Reading the Helix: Mutations on a Thiamine Diphosphokinase Binder

The surface this binder covers is a greasy patch with an acidic rim. One target helix supplies aromatic and aliphatic side chains, neighboring strands add more phenylalanines, and the surrounding loops mix carboxylates with exposed backbone. The target is an archaeal thiamine diphosphokinase, an enzyme that makes the active form of vitamin B1. The binder is a 75-residue minibinder built from three helices. All structures and outcomes here are computed, not measured, so every effect on binding is a prediction.

Target sequence: MKVVLWCNGVLPNASAVDRALSGEVLIYGVDGGADKAKSMGFEVSEALGDMDSIDISSWSGKMKVLPDQDRSDLSKALEYVNSIGVTEVDIVGVEGGDYGHVFGTMASLTEAPERMKIRIHFESGVLYFSSPSNGGFEMHILVGQKFSVFALAPSKSTSVIGGKWILENEALSFSTRGLSNEGMGSLVTVSSDAPMAIFVNDSI

Starting binder sequence: MSDDGSLKDGLTPEEREERAMRVAKAFVVAFQESDPDDDEALVEKFRGLVSRFVDPEEADEIAEEFRKYIERKRR

Structure prediction before any mutation:
């Protein structure tokens, strides 16, 4: 049983839906994401958020109120599902028309439970959360398939193996190093002493 | 061979996502390299990072979105 968090951004495209929602899934709606998932024909197990962010007049399913106003709805949703035993999630509906959605998403990743495996689905690719506590990142990446890697906190030692550009036990300062890599048709691994984000573009 | 798909702004969906990831990195770096209680220092650092890959007018617009985000978090 896969767990999907459906956020209140723009509806995911067909590619994101196909990647994240294939098979039997449990969908938790984050904020108005519950209504958005229903609008695309998906059954939602529970809506998560505060009372102000959920359209109570149109929502008849289960609700879980997450009242902490100091954290984003996505951060609270991740913490909640982790507290009930979920260690791996797919997230959809995070894109929007402005950079505020990017900021909220990144803030949520910097606050994420470190043992959690998280995949965030975008129109043209997937962003993977990797940490020392969740086993890192390992994926076969096709020849010519683009990917990029950046640290979510200062890193004294990061390795990227299997791509066109190799890093071996490099400190990642806050620079552009490690970005804009490319697969070689082999296994790519990213290991680090810090939490990392890896964006893998869809192939071709 | 496919068309690059760029129509408006010369950006394909892939290029748009790449820009979003660069902005995401600038967000993280600004908080790590600035005093987190000095909003103007945060915004100025973020704007400087973003200006490396967009023109000055666009960098100012994105930095203003960042300023609004910070101000909302302060409440």
């Amino acid at each position: 049983m896969k767990v999907v968090l459906w956020c209140n951004g723009v509806l995911p495209n067909a590619s994101a839906v196909d990647r994240a929602l294939s098979g039997e899934v449990l969908i938790y709606g984050v904020d108005g994401g519950a209504d958005k998932a229903k609008s695309m024909g998906f059954e939602v197990s529970e809506a998560l958020g505060d009372m102000d962010s959920i359209d109570i007049s149109s929502w008849s399913g289960k609700m879980k109120v997450l009242p902490d106003q100091d954290r984003s709805d996505l951060s609270k949703a991740l913490e909640y599902v982790n507290s009930i035993g979920v260690t791996e999630v797919d997230i959809v509906g995070v894109e929007g028309g402005d950079y505020g959605h990017v900021f909220g998403t990144m803030a949520s990743l910097t606050e994420a439970p470190e043992r959690m495996k998280i995949r965030i689905h975008f129109e043209s690719g997937v962003l993977y959360f990797s940490s020392p506590s969740n086993g890192g990142f390992e994926m076969h990446i096709l020849v010519g398939q683009k990917f990029s890697v950046f640290a979510l906190a200062p890193s004294k030692s990061t390795s990227v193996i299997g791509g066109k550009w190799i890093l071996e036990n490099e400190a990642l300062s806050f620079s552009t190093r490690g970005l804009s890599n490319e697969g070689m048709g082999s296994l790519v691994t990213v290991s680090s002493d810090a939490p990392m984000a890896i964006f893998v573009n869809d192939s071709i | 061979m496919s068309d690059d798909g760029s129509l408006k702004d010369g950006l394909t969906p892939e290029e748009r996502e790449e820009r979003a990831m660069r902005v995401a990195k600038a967000f993280v770096v600004a908080f790590q390299e600035s005093d987190p209680d000095d909003d103007e220092a945060l915004v100025e650092k973020f704007r400087g990072l973003v200006s490396r890959f967009v023109d000055p007018e666009e960098a100012d617009e994105i930095a203003e979105e960042f300023r609004k985000y910070i101000e909302r978090k302060r409440r």

On the target, Tyr99, Phe103 and Met106 line the helix, Phe122, Phe150 and Phe199 sit in strands, and Phe174 sits in a loop. Glu95, Asp98 and Glu123 bring negative charge. The binder's first helix does most of the covering, with Met21, Val23, Ala24, Phe27, Val28 and Val29 against hydrophobic residues. Its third helix adds Ile62, Glu65, Phe66 and Tyr69 around Tyr99 and Phe103. Each round below is compared with the parent, the best design so far.

Round 1 is P13H + K25S + V29L + E33G. Compared with the parent, it is predicted to reduce affinity for the target. Binder Lys25 lies along Phe150 and hydrogen-bonds to the backbone of Ser175; Ser25 instead reaches the backbone of Ala151 and touches Phe174. Leu29 gains Leu152 and Ala153, and His13 sits closer to Glu123, but Gly33 loses Phe174. Losing that side chain may outweigh the gains, though the four mutations can't be separated. The parent stays.

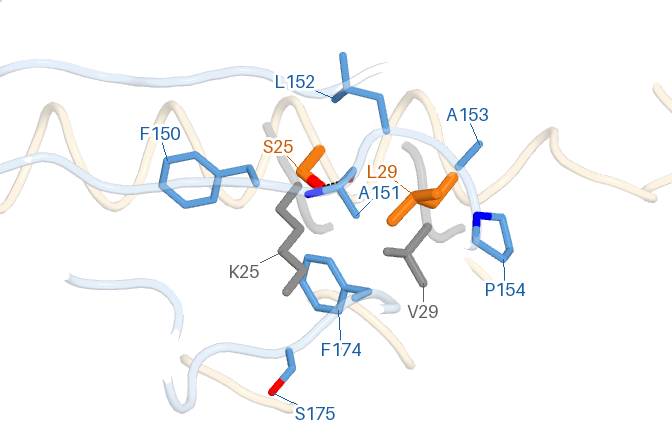
K25S and V29L beside target residues Phe150, Leu152, Ala153 and Phe174, with the old side chains gray, the new ones orange and the target's residues blue. Only one of the repeated predictions is pictured each time, with dashes for its possible hydrogen bonds; a bond that most other predictions lack is treated as absent in the text.

Round 2 is P13E + A24P + K25R + Y69E. This set compromises predicted affinity for the target, and by a large margin. In the parent, Ala24 rests on Met106, Lys25 on Phe150 and Tyr69 on Phe103. The model finds no trustworthy placement for the new binder, so its contacts can't be read. Proline in mid-helix is a likely contributor, since it removes a backbone hydrogen bond and tends to kink the helix. The parent stays.

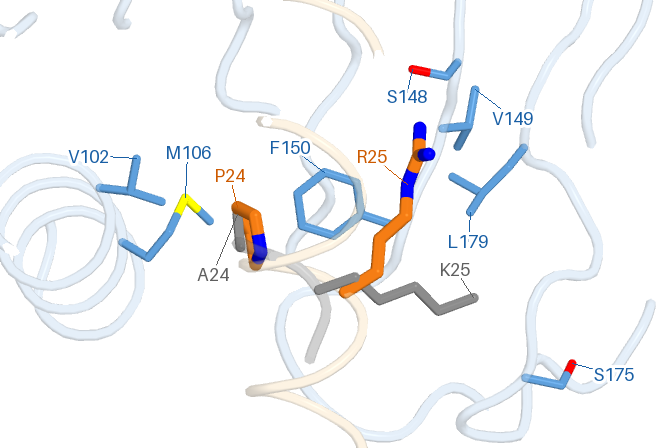
K25R and A24P laid onto the earlier design's pose, near target residues Met106, Phe150 and Ser175.

Round 3 is K25A + F66L + K73R. Adding these mutations to the binder should make binding tighter, by the model's estimate. Ala25 gives up the hydrogen bond to Ser175's backbone but nestles against Phe150, Phe174 and Leu179. Leu66 still covers Phe103, and Arg73 keeps the hydrogen bond to Asp70's backbone. A small nonpolar residue plausibly suits the greasy ground around position 25 better than a charged one, although the three changes arrive together. All three carry forward in the new parent.

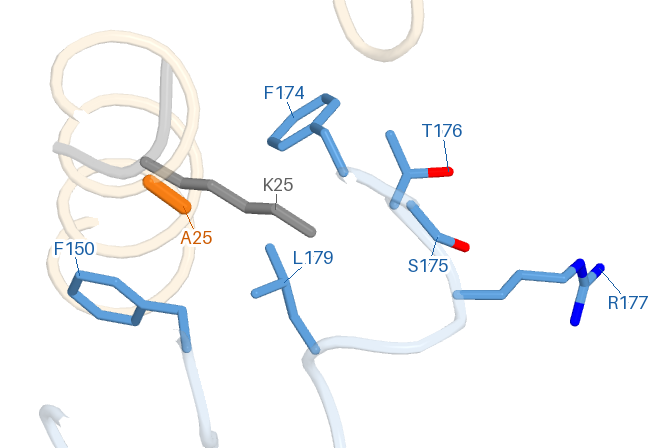
K25A beside target residues Phe150, Phe174 and Leu179.

Round 4 is E14A + A25L + V28I + F53Y. This combination appears strongly detrimental to predicted binding. The parent's Ala25 touches Phe150, Phe174 and Leu179, Val28 meets Met106 and Leu152, and Phe53 meets Phe174 and Thr176. No dependable pose emerges for the variant. Leu25 and Ile28 both add bulk to a closely packed face, which may be the trouble, but nothing isolates either. The parent is unchanged.

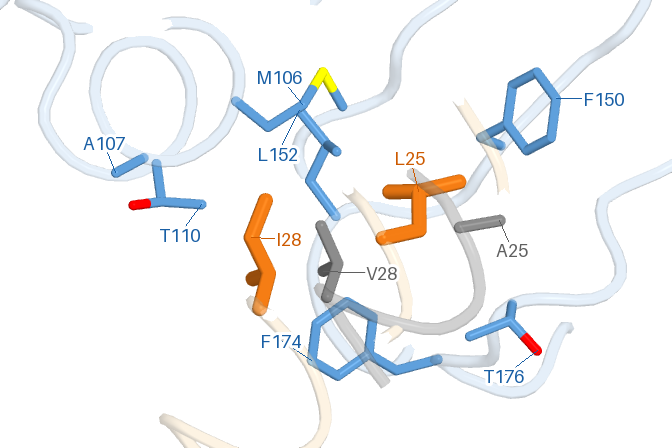
A25L and V28I beside target residues Met106, Phe150, Leu152 and Phe174.

Round 5 is E14L + Q32H + E65Y. Under these mutations, the interface with the target is predicted to become much weaker. Parent Gln32 hydrogen-bonds to the backbone of Leu152 and covers Ala153 and Pro154, while Glu65 hydrogen-bonds to the backbone of Tyr99. The variant's placement is too uncertain to say what replaces them. Leu14 would put a nonpolar side chain near polar Ser124, Lys146 and Asn201, a possible but unproven cost. The parent holds.

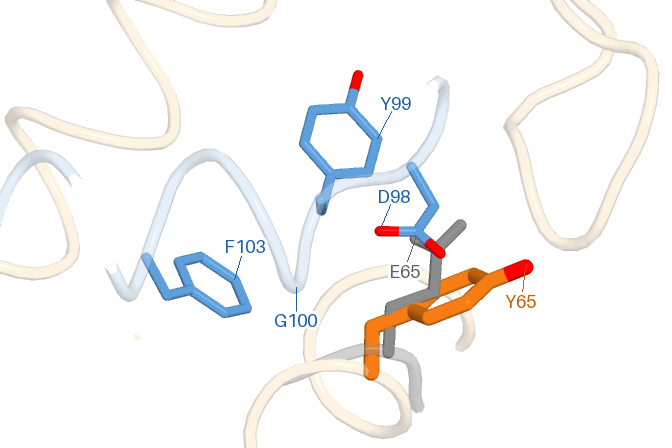
E65Y beside target residues Asp98, Tyr99 and Phe103.

Round 6 is E18Q + V23S + A26Q + V29M. With this set, the binder is predicted to grip the target far worse. Gln18 gains a hydrogen bond to Ser148, and Met29 spreads over Ala151, Ala153, Pro154 and Phe174. Ser23, however, keeps Tyr99 and loses Phe103, while Gln26 only grazes Phe174, and the whole binder shifts. Swapping nonpolar Val23 for polar serine probably weakens the cover over the aromatic pair. The parent stays.

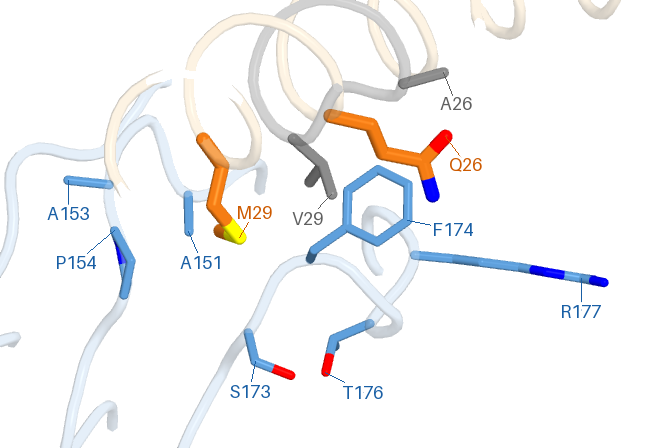
V29M and A26Q beside target residues Ala151, Ala153, Pro154 and Phe174.

Round 7 is E14Q + E17D + E18T + R72H. Compared with the parent, it is predicted to enhance affinity for the target. Parent Glu17 sits near two acids of like charge, Glu95 and Glu123. Asp17 remains close to Glu95 but no longer crowds Glu123, and it keeps its hydrogen bonds to Ser124. Gln14 settles on Ser124, and Arg16 forms a salt bridge with Glu123. Less negative charge facing this acidic rim is a reasonable explanation; Thr18 and His72 make no lasting contact. All four mutations join the parent.

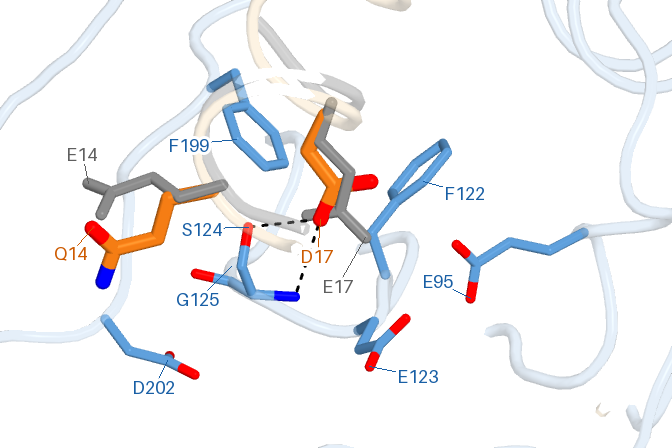
E17D and E14Q beside target residues Glu95, Phe122, Glu123 and Ser124.

Round 8 is L7S + A26S + E65Q + Y69F. Together, these mutations spare predicted affinity for the target, leaving it about the same. Ser7 drops the parent's contact with Gly97, and Ser26 drops Phe174. Gln65 still hydrogen-bonds to the backbone of Tyr99 but now lies on Asp98, and Phe69 covers Phe103 and Gly104 just as Tyr69 does. The ring at position 69 probably matters more here than its hydroxyl. With no gain, the parent stays.

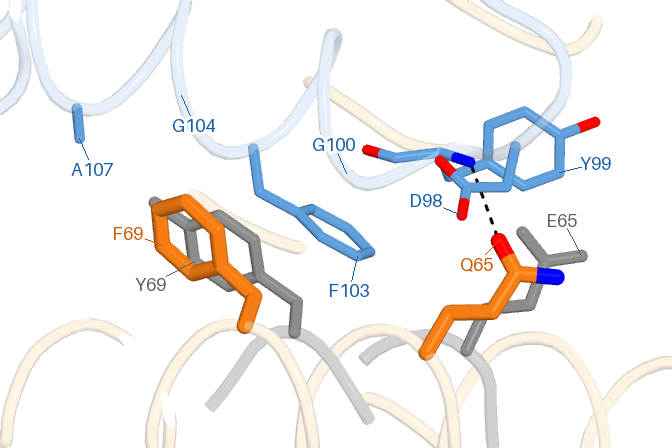
E65Q and Y69F beside target residues Asp98, Tyr99, Phe103 and Gly104.

Round 9 is A24S + Q32R + L66E. Adding them to the binder should make binding much weaker, the model suggests. Ser24 trades Met106 and Phe150 for Tyr99 and Phe103. Arg32 keeps Ala153 but loses Pro154 and the hydrogen bond to Leu152's backbone. Glu66 leaves Phe103 for faint contact with Gly97 and His101, and the pose moves. An acid is a poor substitute for leucine against an aromatic ring, which likely contributes. The parent stays.

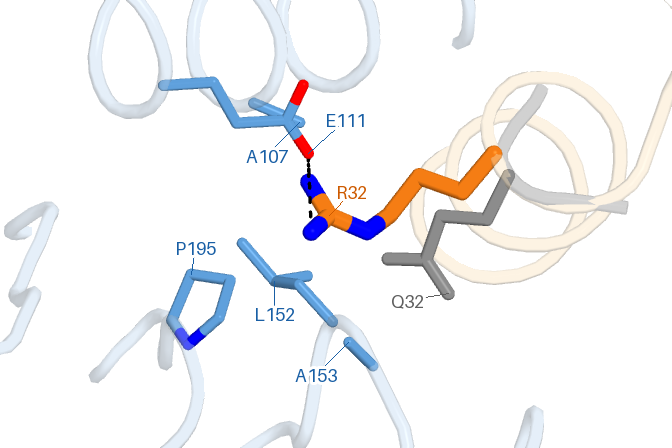
Q32R, with the old binder laid onto the new pose, near target residues Leu152 and Ala153.

Round 10 is R19M + A24L + A25E. The trio appears highly detrimental to predicted binding. Met19 only brushes Tyr99, where Arg19 rests firmly. Leu24 reaches Val102 and Met106 but loses Phe150; Glu25 keeps Phe150 and Phe174 but loses Leu179. Placing a charged carboxylate on that nonpolar ground is the likeliest penalty, though it isn't tested alone. The parent is retained.

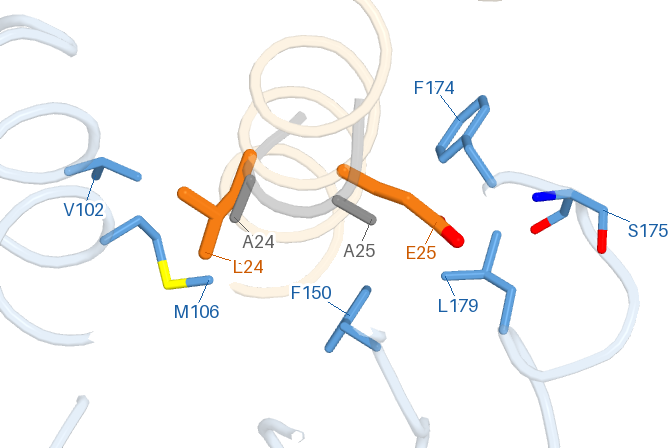
A25E and A24L beside target residues Val102, Met106, Phe150 and Phe174.

Round 11 is D4T + V28P + I62L. Under these mutations, the predicted interface with the target becomes far weaker. Residue 4 touches nothing steadily before or after, and Leu62 stays on Tyr99 as Ile62 did. Pro28 keeps Leu152 but loses Met106, and the binder shifts, costing Arg19 its contact with Tyr99. Proline's disruption of the helix is the plausible culprit. The parent stays.

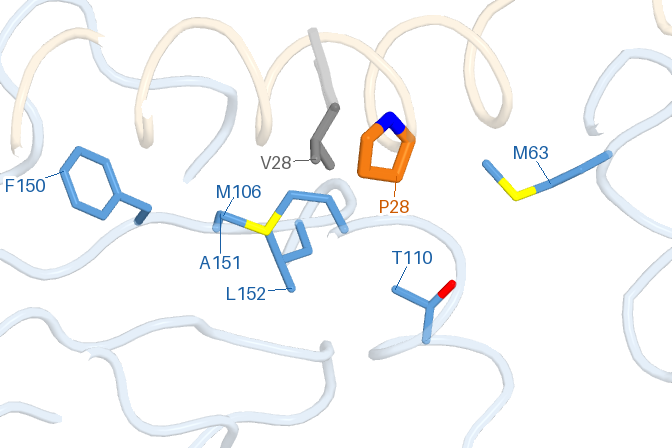
V28P beside target residues Met106, Phe150 and Leu152.

Round 12 is S6H + L7Y + L66V. With it, this binder is predicted to grip the target far worse. Yet His6 gains contact with Gly97 and a hydrogen bond to its backbone, Tyr7 moves from Gly97 to Tyr99, and Val66 still covers Phe103. Elsewhere, Arg19 loses Tyr99 and Arg22 loses its hydrogen bond to Ser180. These losses fit the direction, but the contacts don't fully explain so large a drop. The parent stays.

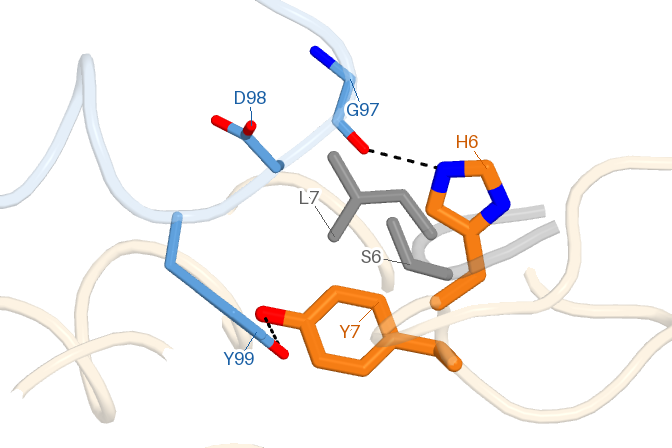
S6H and L7Y beside target residues Gly97, Asp98 and Tyr99.

Round 13 is L7I + A20V + V23Q + A25E. Compared with the parent, it is predicted to reduce affinity for the target greatly. Val20 gains firm contact with Tyr99 and Val102, but Ile7 loses Gly97 and Gln23 loses both Tyr99 and Phe103. Glu25 keeps Phe150 while giving up Phe174 and Leu179, and the pose shifts. Polar or charged groups replacing nonpolar ones at 23 and 25 probably hurt. The parent stays.

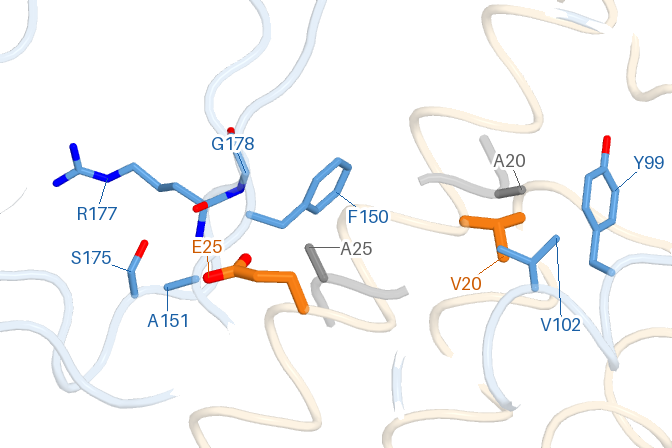
A25E and A20V beside target residues Tyr99, Val102, Phe150 and Ala151.

Round 14 is R52Y + E65R + L66M. This set compromises predicted affinity for the target severely. Tyr52 still meets Phe174 and Met66 still meets Phe103. Arg65 touches Asp98 and Tyr99 but loses the hydrogen bond to Tyr99's backbone, which may account for part of the drop. The binder also shifts, and the listed contacts leave much of the result unexplained. The parent stays.

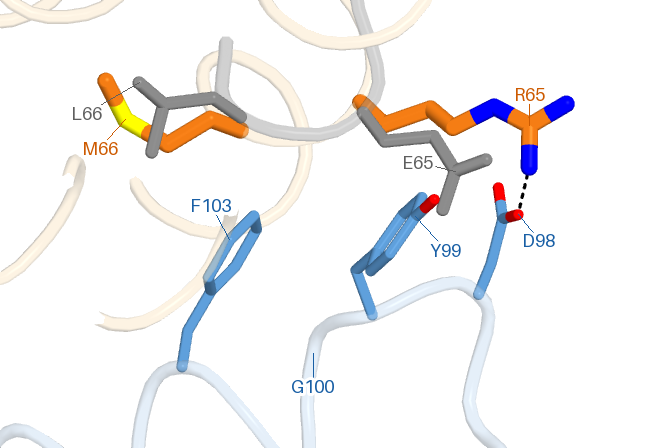
E65R and L66M beside target residues Asp98, Tyr99 and Phe103.

Round 15 is A20G + Q32F + Y69K. Adding these mutations to the binder should make predicted binding much weaker. The model can't place the variant reliably, so only the parent's contacts are readable: Gln32 on Ala153, Pro154 and the backbone of Leu152, and Tyr69 on Phe103 and Gly104. Phe32 has no polar group in its side chain to replace that hydrogen bond, one likely loss among several. The parent stays.

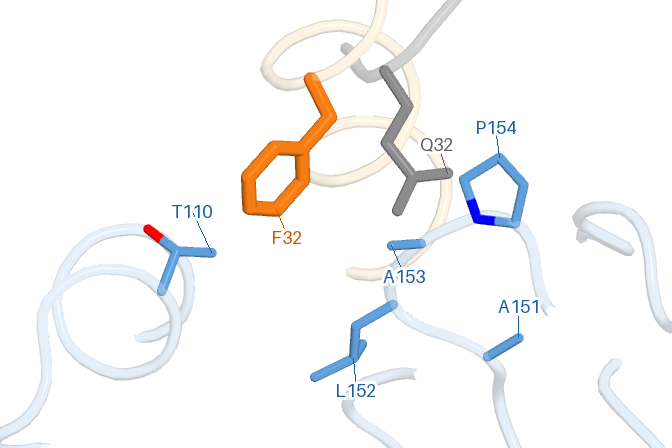
Q32F beside target residues Leu152, Ala153 and Pro154.

Round 16 is D4H + M21V + A24L. The combination appears strongly detrimental to predicted binding. Val21 keeps Phe122, Leu127 and Phe199 and even adds Phe150, while Leu24 swaps Phe150 for Val102. Arg16 loses its salt bridge with Glu123, and Arg22 its hydrogen bond to Ser180. Extra bulk at position 24 may disturb the fit, but the cause remains uncertain. The parent stays.

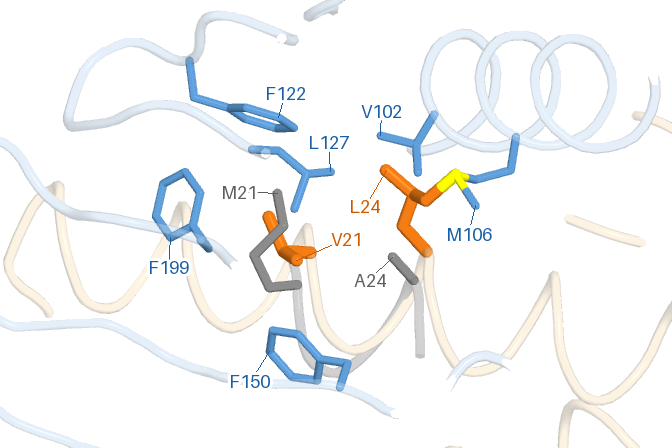
M21V and A24L beside target residues Val102, Met106, Phe122 and Phe150.

The overall best is therefore the round 7 design, carrying K25A + F66L + K73R and E14Q + E17D + E18T + R72H. It is predicted to bind far better than the start.

Final binder sequence: MSDDGSLKDGLTPQERDTRAMRVAAAFVVAFQESDPDDDEALVEKFRGLVSRFVDPEEADEIAEELRKYIEHRRR

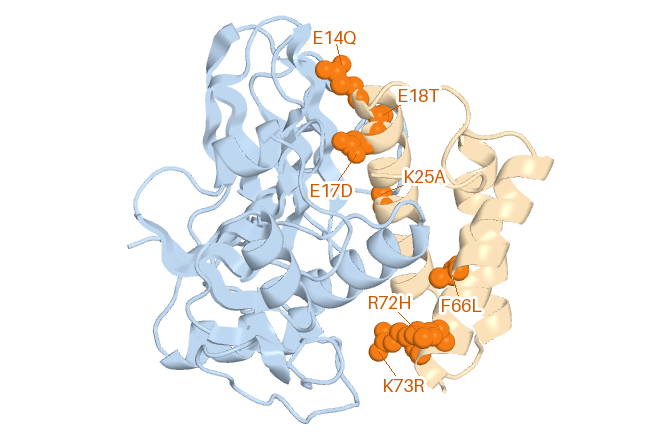
The whole final complex, with the target pale blue, the binder pale orange and the side chains that differ from the start shown as orange spheres.

What does this target want from a binder? The predictions favor a first helix with a nonpolar face: Met21, Val23, Phe27, Val28 and Val29 over the target's helix and strands, with small alanines at 24 and 25. Serine, leucine and proline at 24, and serine, arginine, leucine and glutamate at 25, all appear in sets that lose ground. At 23, both polar replacements do too.

Around the rim, the favored pattern is Asp17 and Gln14 at Ser124, with Arg16 facing Glu123. Gln32 suits the exposed backbone at Leu152; histidine, arginine and phenylalanine there all come in losing sets. On the third helix, Leu66 and an aromatic residue at 69 cover Phe103, while position 65 tolerates glutamate or glutamine, both able to hydrogen-bond to Tyr99's backbone.

What to avoid, on these predictions, is proline within the first helix, charge on the greasy center and surplus negative charge near Glu95 and Glu123. Because the mutations came in groups, these are leanings rather than proven rules for single positions.